Scientist: The target is an acyl carrier protein from Actinomycetota, and the site is a mostly helical, acidic surface with exposed hydrophobic side chains. The binder is a nanobody, numbered sequentially rather than by an antibody scheme.

Target sequence: MSQVDRNVVVDVVRNQLADILEIDPSSINEGHSFADDLGADSIALIELVDCLEQEFSQTLPDFQFDDDDLVNLRTVADAVDYIVRAHG

Starting nanobody: EVQLVESGGGLVQAGGSLRLSCAASGFTFSSYPLGWYRQAPGKQRVVVASIFRSGKTRYPDSVKGRFTISRDNAKNTVYLQMNSLKPEDTAVYYCAKRTVDDGIFSRHWGQGTQVTVSS

This is the structural model for those sequences.
């Protein structure tokens, strides 16, 4: 599988998360924690995961987050890195 | 106990429409996102529509403009309106809820409803 552009993944994650949280995407940094920095609850994380599965299944067929891995997604960078690793 | 019961599937000609329903119980319905998934023979389940707590919806490109998810919080029911159906839409359709309990994520699935689109 060809590598996906990490900068594209960052932009998609930021935009989807900003839409869910109803904040400006420019206020979101990769180092931000979903809970501690952005105030996202578990339901917001579920919504983000659902968005990202829909988005990235178009570039990697059958892409899904493993439910066992979701507990380890603490920061924006964690979600980005997960998607990048799955692509390549 | 979370229960999701799908209905409304059937046989329809290409270009036709169907409306699926999913009756939900055992959780605070309005507090969770819900989704419709489909599974064609030999394939894994893939999402075709999501509706979030806010009422916002998401669709993959393959169904965008043809499928509409909606929810009725008074009836604890989520719907999938499917228009302009194609033979490629033939699948078992499932209603699903992802949940987190004590840090553990899982999905709850209904039993599914068959949709068959003939050419």

How do they meet?

Colleague: Every structure and binding effect we discuss is a computed prediction, not a measurement. The nanobody's CDR2 region faces the target's D19, D41, E47 and Q54, CDR1 rests against its I43, and CDR3 covers its I46, L70 and nearby carboxylates. Each variant is built on and compared with the best design so far, the template.

Scientist: What does R98->F do in CDR3?

Colleague: It is predicted to be harmful. Arginine forms salt bridges with the target's D50, E53 and D67 while lying against I46 and L70. Phenylalanine keeps I46 and reaches V49, but cannot pair with carboxylates, which probably explains the loss.

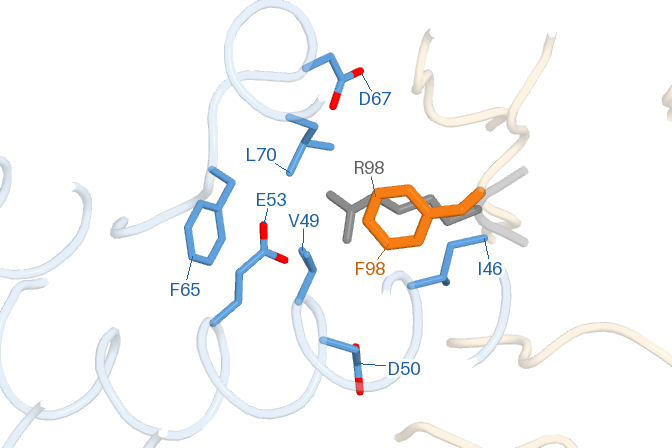
R98->F near target I46, D50, E53 and D67, with the old side chain gray, the new one orange and target residues blue. The close-ups each come from a single predicted structure, whose polar contacts are dashed; a bond that most other predictions lack is treated as absent in the text.

Scientist: And R107->Y, in the same loop?

Colleague: That scores level with the template, which stays. Tyrosine gives up a hydrogen bond to target Q64 and a salt bridge to D67, and only grazes E53. Those bonds seem dispensable, although extra packing by the binder's V100 and F105 may compensate.

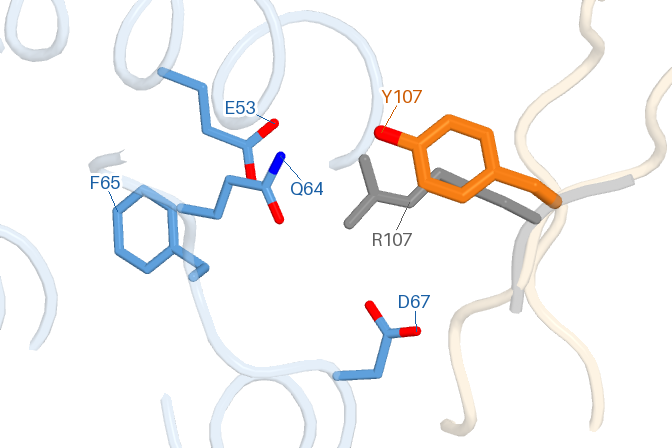
R107->Y beside target E53, Q64 and D67.

Scientist: What about K56->Y in CDR2?

Colleague: The modelled interface deteriorates. Lysine lies against target D19, pairing with its charge and hydrogen bonding to its backbone. Tyrosine hardly reaches that residue, suggesting that a flexible, positive side chain suits this spot.

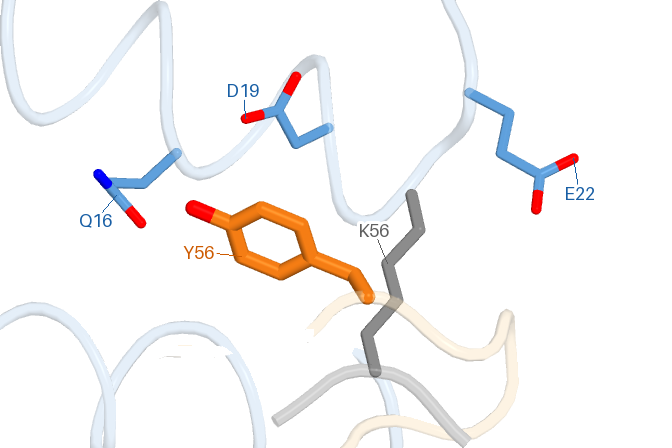
K56->Y with target Q16, D19 and E22.

Scientist: How does S31->N fare in CDR1?

Colleague: It is predicted to be harmless but brings no gain, so it is not kept. Serine and asparagine both merely brush target I43, leaving little to win or lose.

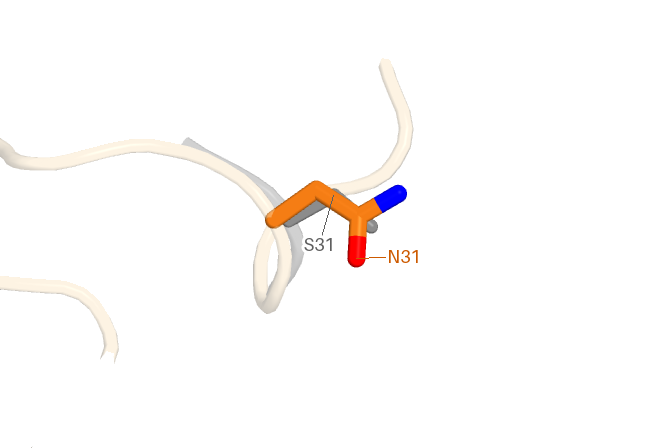
The S31->N substitution on the binder.

Scientist: What happens with R53->E in CDR2?

Colleague: This variant is predicted to bind far worse. The arginine forms salt bridges with target D41 and E47, touches I43, and hydrogen bonds to E47 through its own backbone. Glutamate would plausibly be repelled by those acids, but the variant has no reliable modelled placement, so its contacts are unknown.

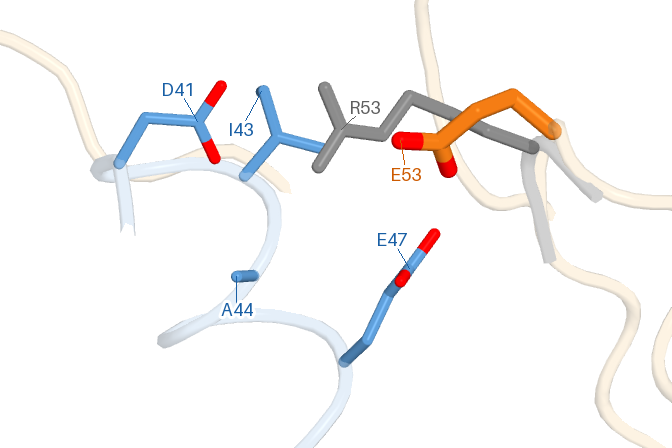
R53->E laid onto the earlier design's pose, near target D41, I43 and E47.

Scientist: And Y59->Q, further along CDR2?

Colleague: It scores above the template and replaces it. Both residues hydrogen bond to target Q54 through their backbone, so the contacts do not explain the gain.

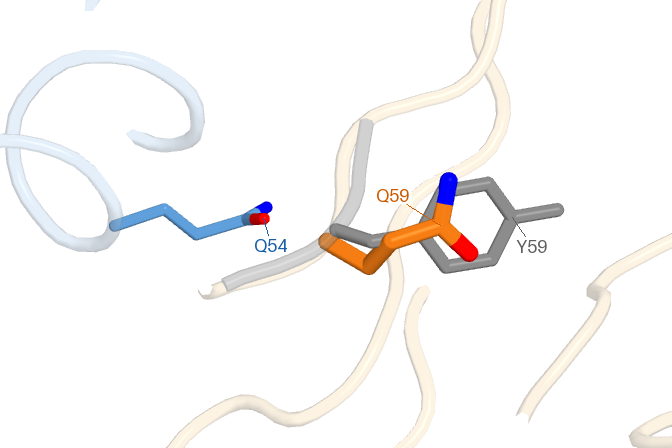
Y59->Q beside target Q54.

Scientist: With Q59 in the binder, what does R53->Y do?

Colleague: The modelled interface deteriorates sharply. The backbone hydrogen bond to target E47 survives, but both salt bridges and the contact with I43 disappear. Even without a negative charge here, losing arginine appears costly.

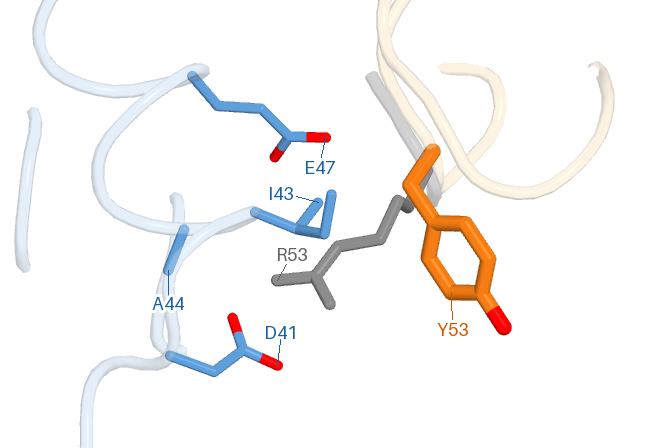
R53->Y near target D41, I43 and E47.

Scientist: How about F105->Y in CDR3?

Colleague: Predicted binding is about the same, and the template keeps phenylalanine. Either ring sits against the target's I46, D67 and L70. Tyrosine also reaches V71, to no evident benefit, so the shared ring probably does the work.

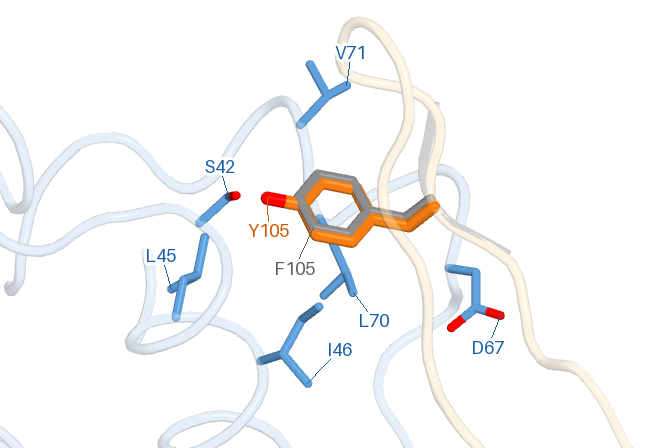
F105->Y among target I46, D67, L70 and V71.

Scientist: What comes of R53->S?

Colleague: It scores below the template. Serine keeps the backbone bond to target E47 and adds another hydrogen bond there, but loses the salt bridges and I43 contact. The binder's K56 also loses some contact with target D19. A small polar group seems an incomplete substitute for arginine's charge and reach.

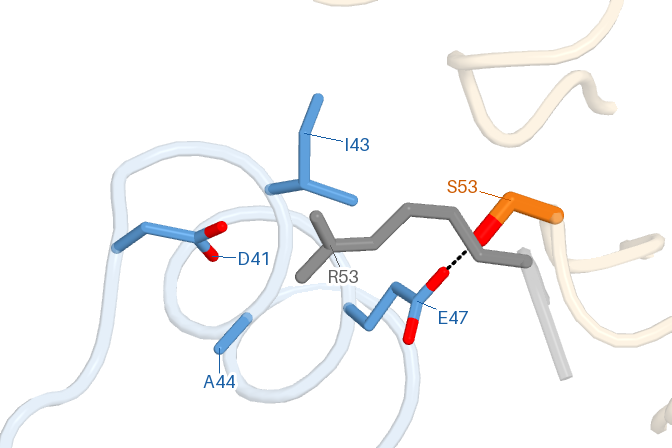
R53->S with target D41, I43 and E47.

Scientist: And R98->I in CDR3?

Colleague: That variant is predicted to bind worse. Isoleucine still touches target I46, but the L70 contact and the salt bridges to D50, E53 and D67 are gone. As with phenylalanine, a hydrophobic side chain apparently satisfies only part of this mixed surface.

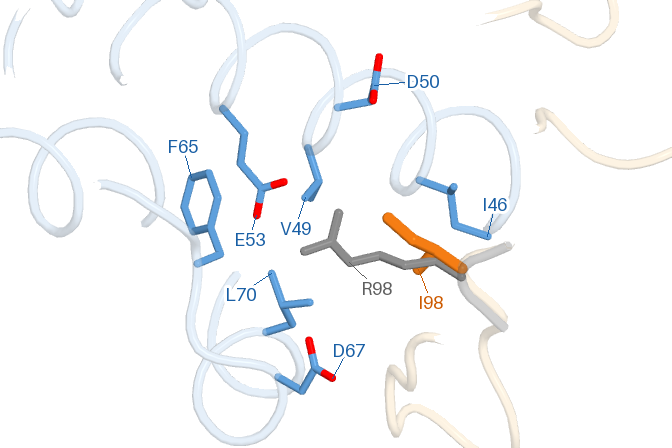
R98->I near target I46, D50, E53 and D67.

Scientist: What does F52->W do in CDR2?

Colleague: The substitution is predicted to be harmful. In this template, phenylalanine rests on target E47, D50 and C51. Tryptophan trades D50 for D19 and I20, while the binder's K56 stops packing against D19 and its R107 changes partners. The larger ring may disturb the surrounding fit.

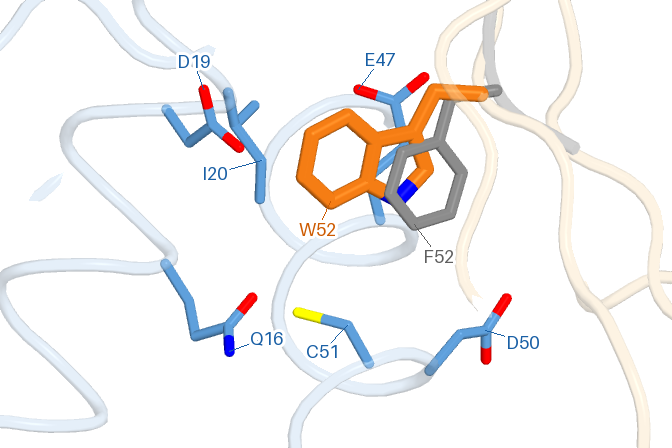
F52->W among target D19, I20, E47, D50 and C51.

Scientist: And F52->Y?

Colleague: The modelled interface improves, making this the template. Tyrosine retains the packing against target E47, D50 and C51 and adds a hydrogen bond to D50. Elsewhere, binder S50 bonds to D50 too and binder R58 pairs with target E55, though the binder's R53 and K56 lose some contacts. The likely advantage is a polar group added with little extra bulk.

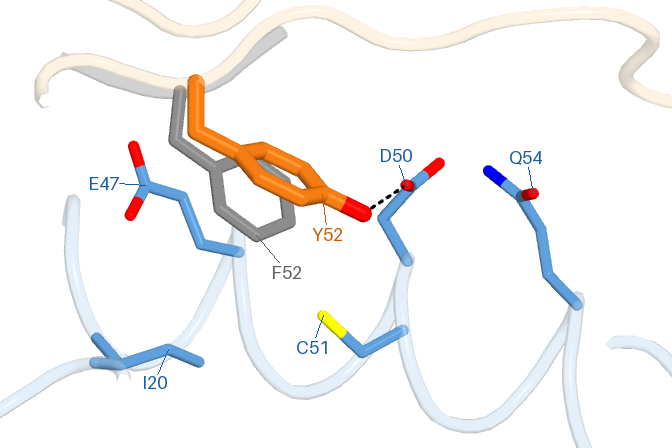
F52->Y beside target E47, D50 and C51.

Scientist: With Y52 and Q59 carried forward, what about T99->F in CDR3?

Colleague: It scores about the same and is not retained. Like threonine, phenylalanine only skims target I46, so the added hydrophobic surface seems to go unused.

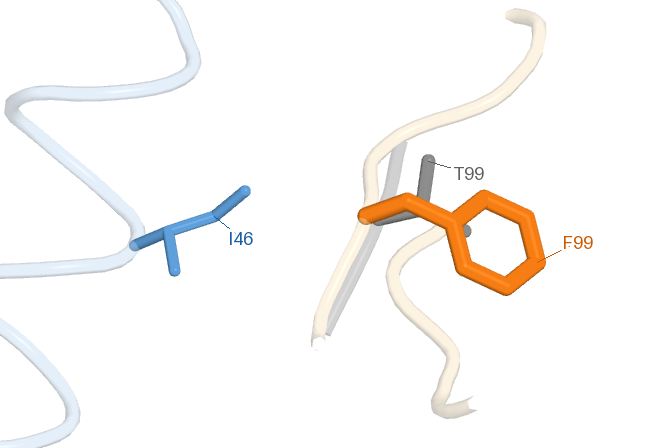
T99->F near target I46.

Scientist: How does R107->T fare?

Colleague: It is predicted to be helpful and joins the template. Here arginine has salt bridges to target E53 and D67, whereas threonine scarcely meets D67. Meanwhile binder P33 gains contact with target I43, and binder Y52 swaps packing against target C51 for a hydrogen bond to its backbone. The nanobody may settle differently, but the local contacts alone do not explain the gain.

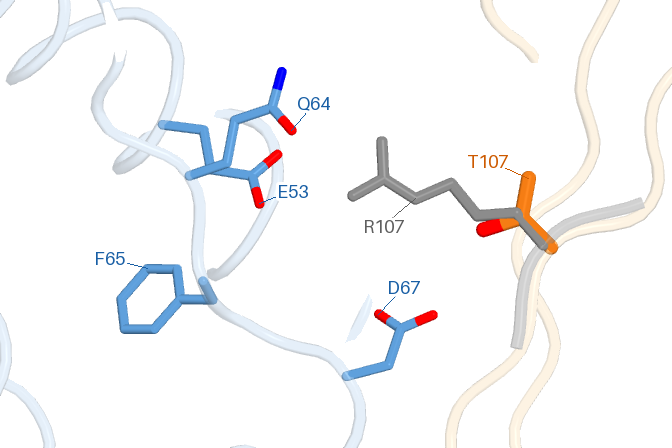
R107->T with target E53, Q64 and D67.

Scientist: What about Y32->W in CDR1?

Colleague: The modelled interface is no better or worse, so tyrosine stays. Both rings lie against target I43, and tryptophan's further reach to I46 brings no apparent advantage.

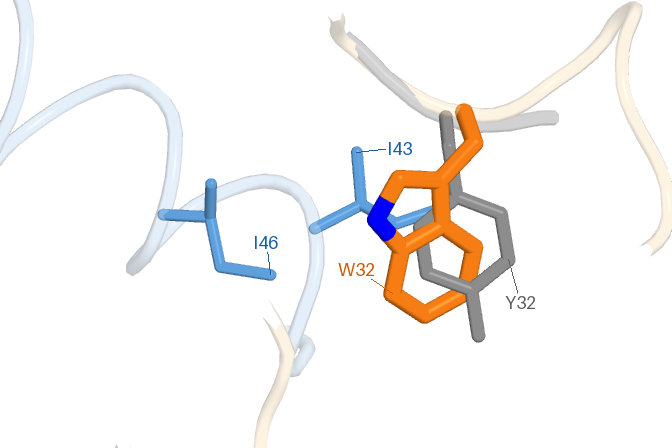
Y32->W beside target I43 and I46.

Scientist: And I104->R in CDR3?

Colleague: It is predicted to be harmless, without displacing the template. Neither residue makes lasting contact with the target. Positive charge alone seems to offer little without an acidic partner.

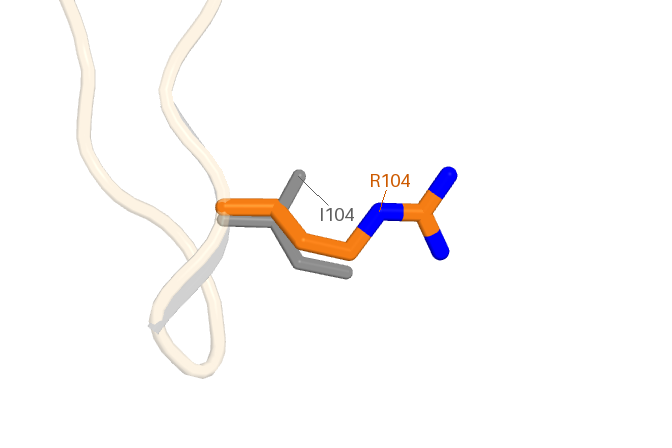
The I104->R substitution on the binder.

Scientist: Which design comes out best overall?

Colleague: The one combining Y59->Q, F52->Y and R107->T. It is predicted to bind far better than the start, and its interface is modelled with confidence.

Final nanobody: EVQLVESGGGLVQAGGSLRLSCAASGFTFSSYPLGWYRQAPGKQRVVVASIYRSGKTRQPDSVKGRFTISRDNAKNTVYLQMNSLKPEDTAVYYCAKRTVDDGIFSTHWGQGTQVTVSS

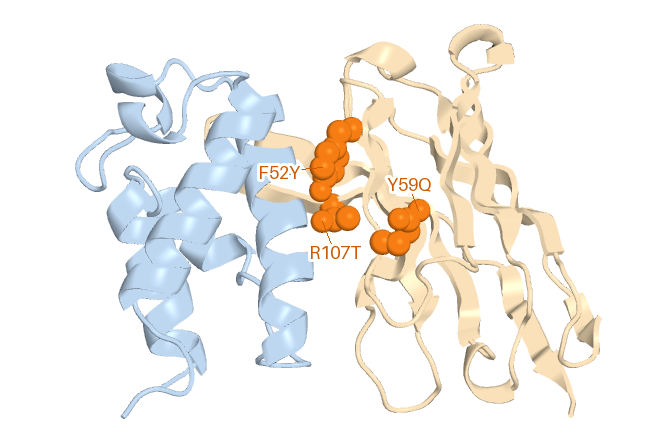
The final complex, with the target pale blue, the binder pale orange and the side chains that differ from the start as orange spheres.

Scientist: So what does this target want from a binder?

Colleague: The predictions favor long, positive side chains placed against particular acids: binder R53 at target D41, K56 at target D19, and R98 at target E53 and D67. The two arginines also cover the target's hydrophobic I43 and I46. At binder position 52 they favor tyrosine, which both packs and hydrogen bonds. Rings at binder positions 32 and 105 cover target I43, I46 and L70, and enlarging them adds nothing evident.

Glutamine at 59 and threonine at 107 are also preferred, for less clear reasons, and the latter suggests that not every salt bridge is worth keeping. The substitutions at 31, 99 and 104 make little difference. The predictions argue against tryptophan at 52, tyrosine at 56, hydrophobic replacements at 98 and, above all, exchanging R53, especially for glutamate or tyrosine.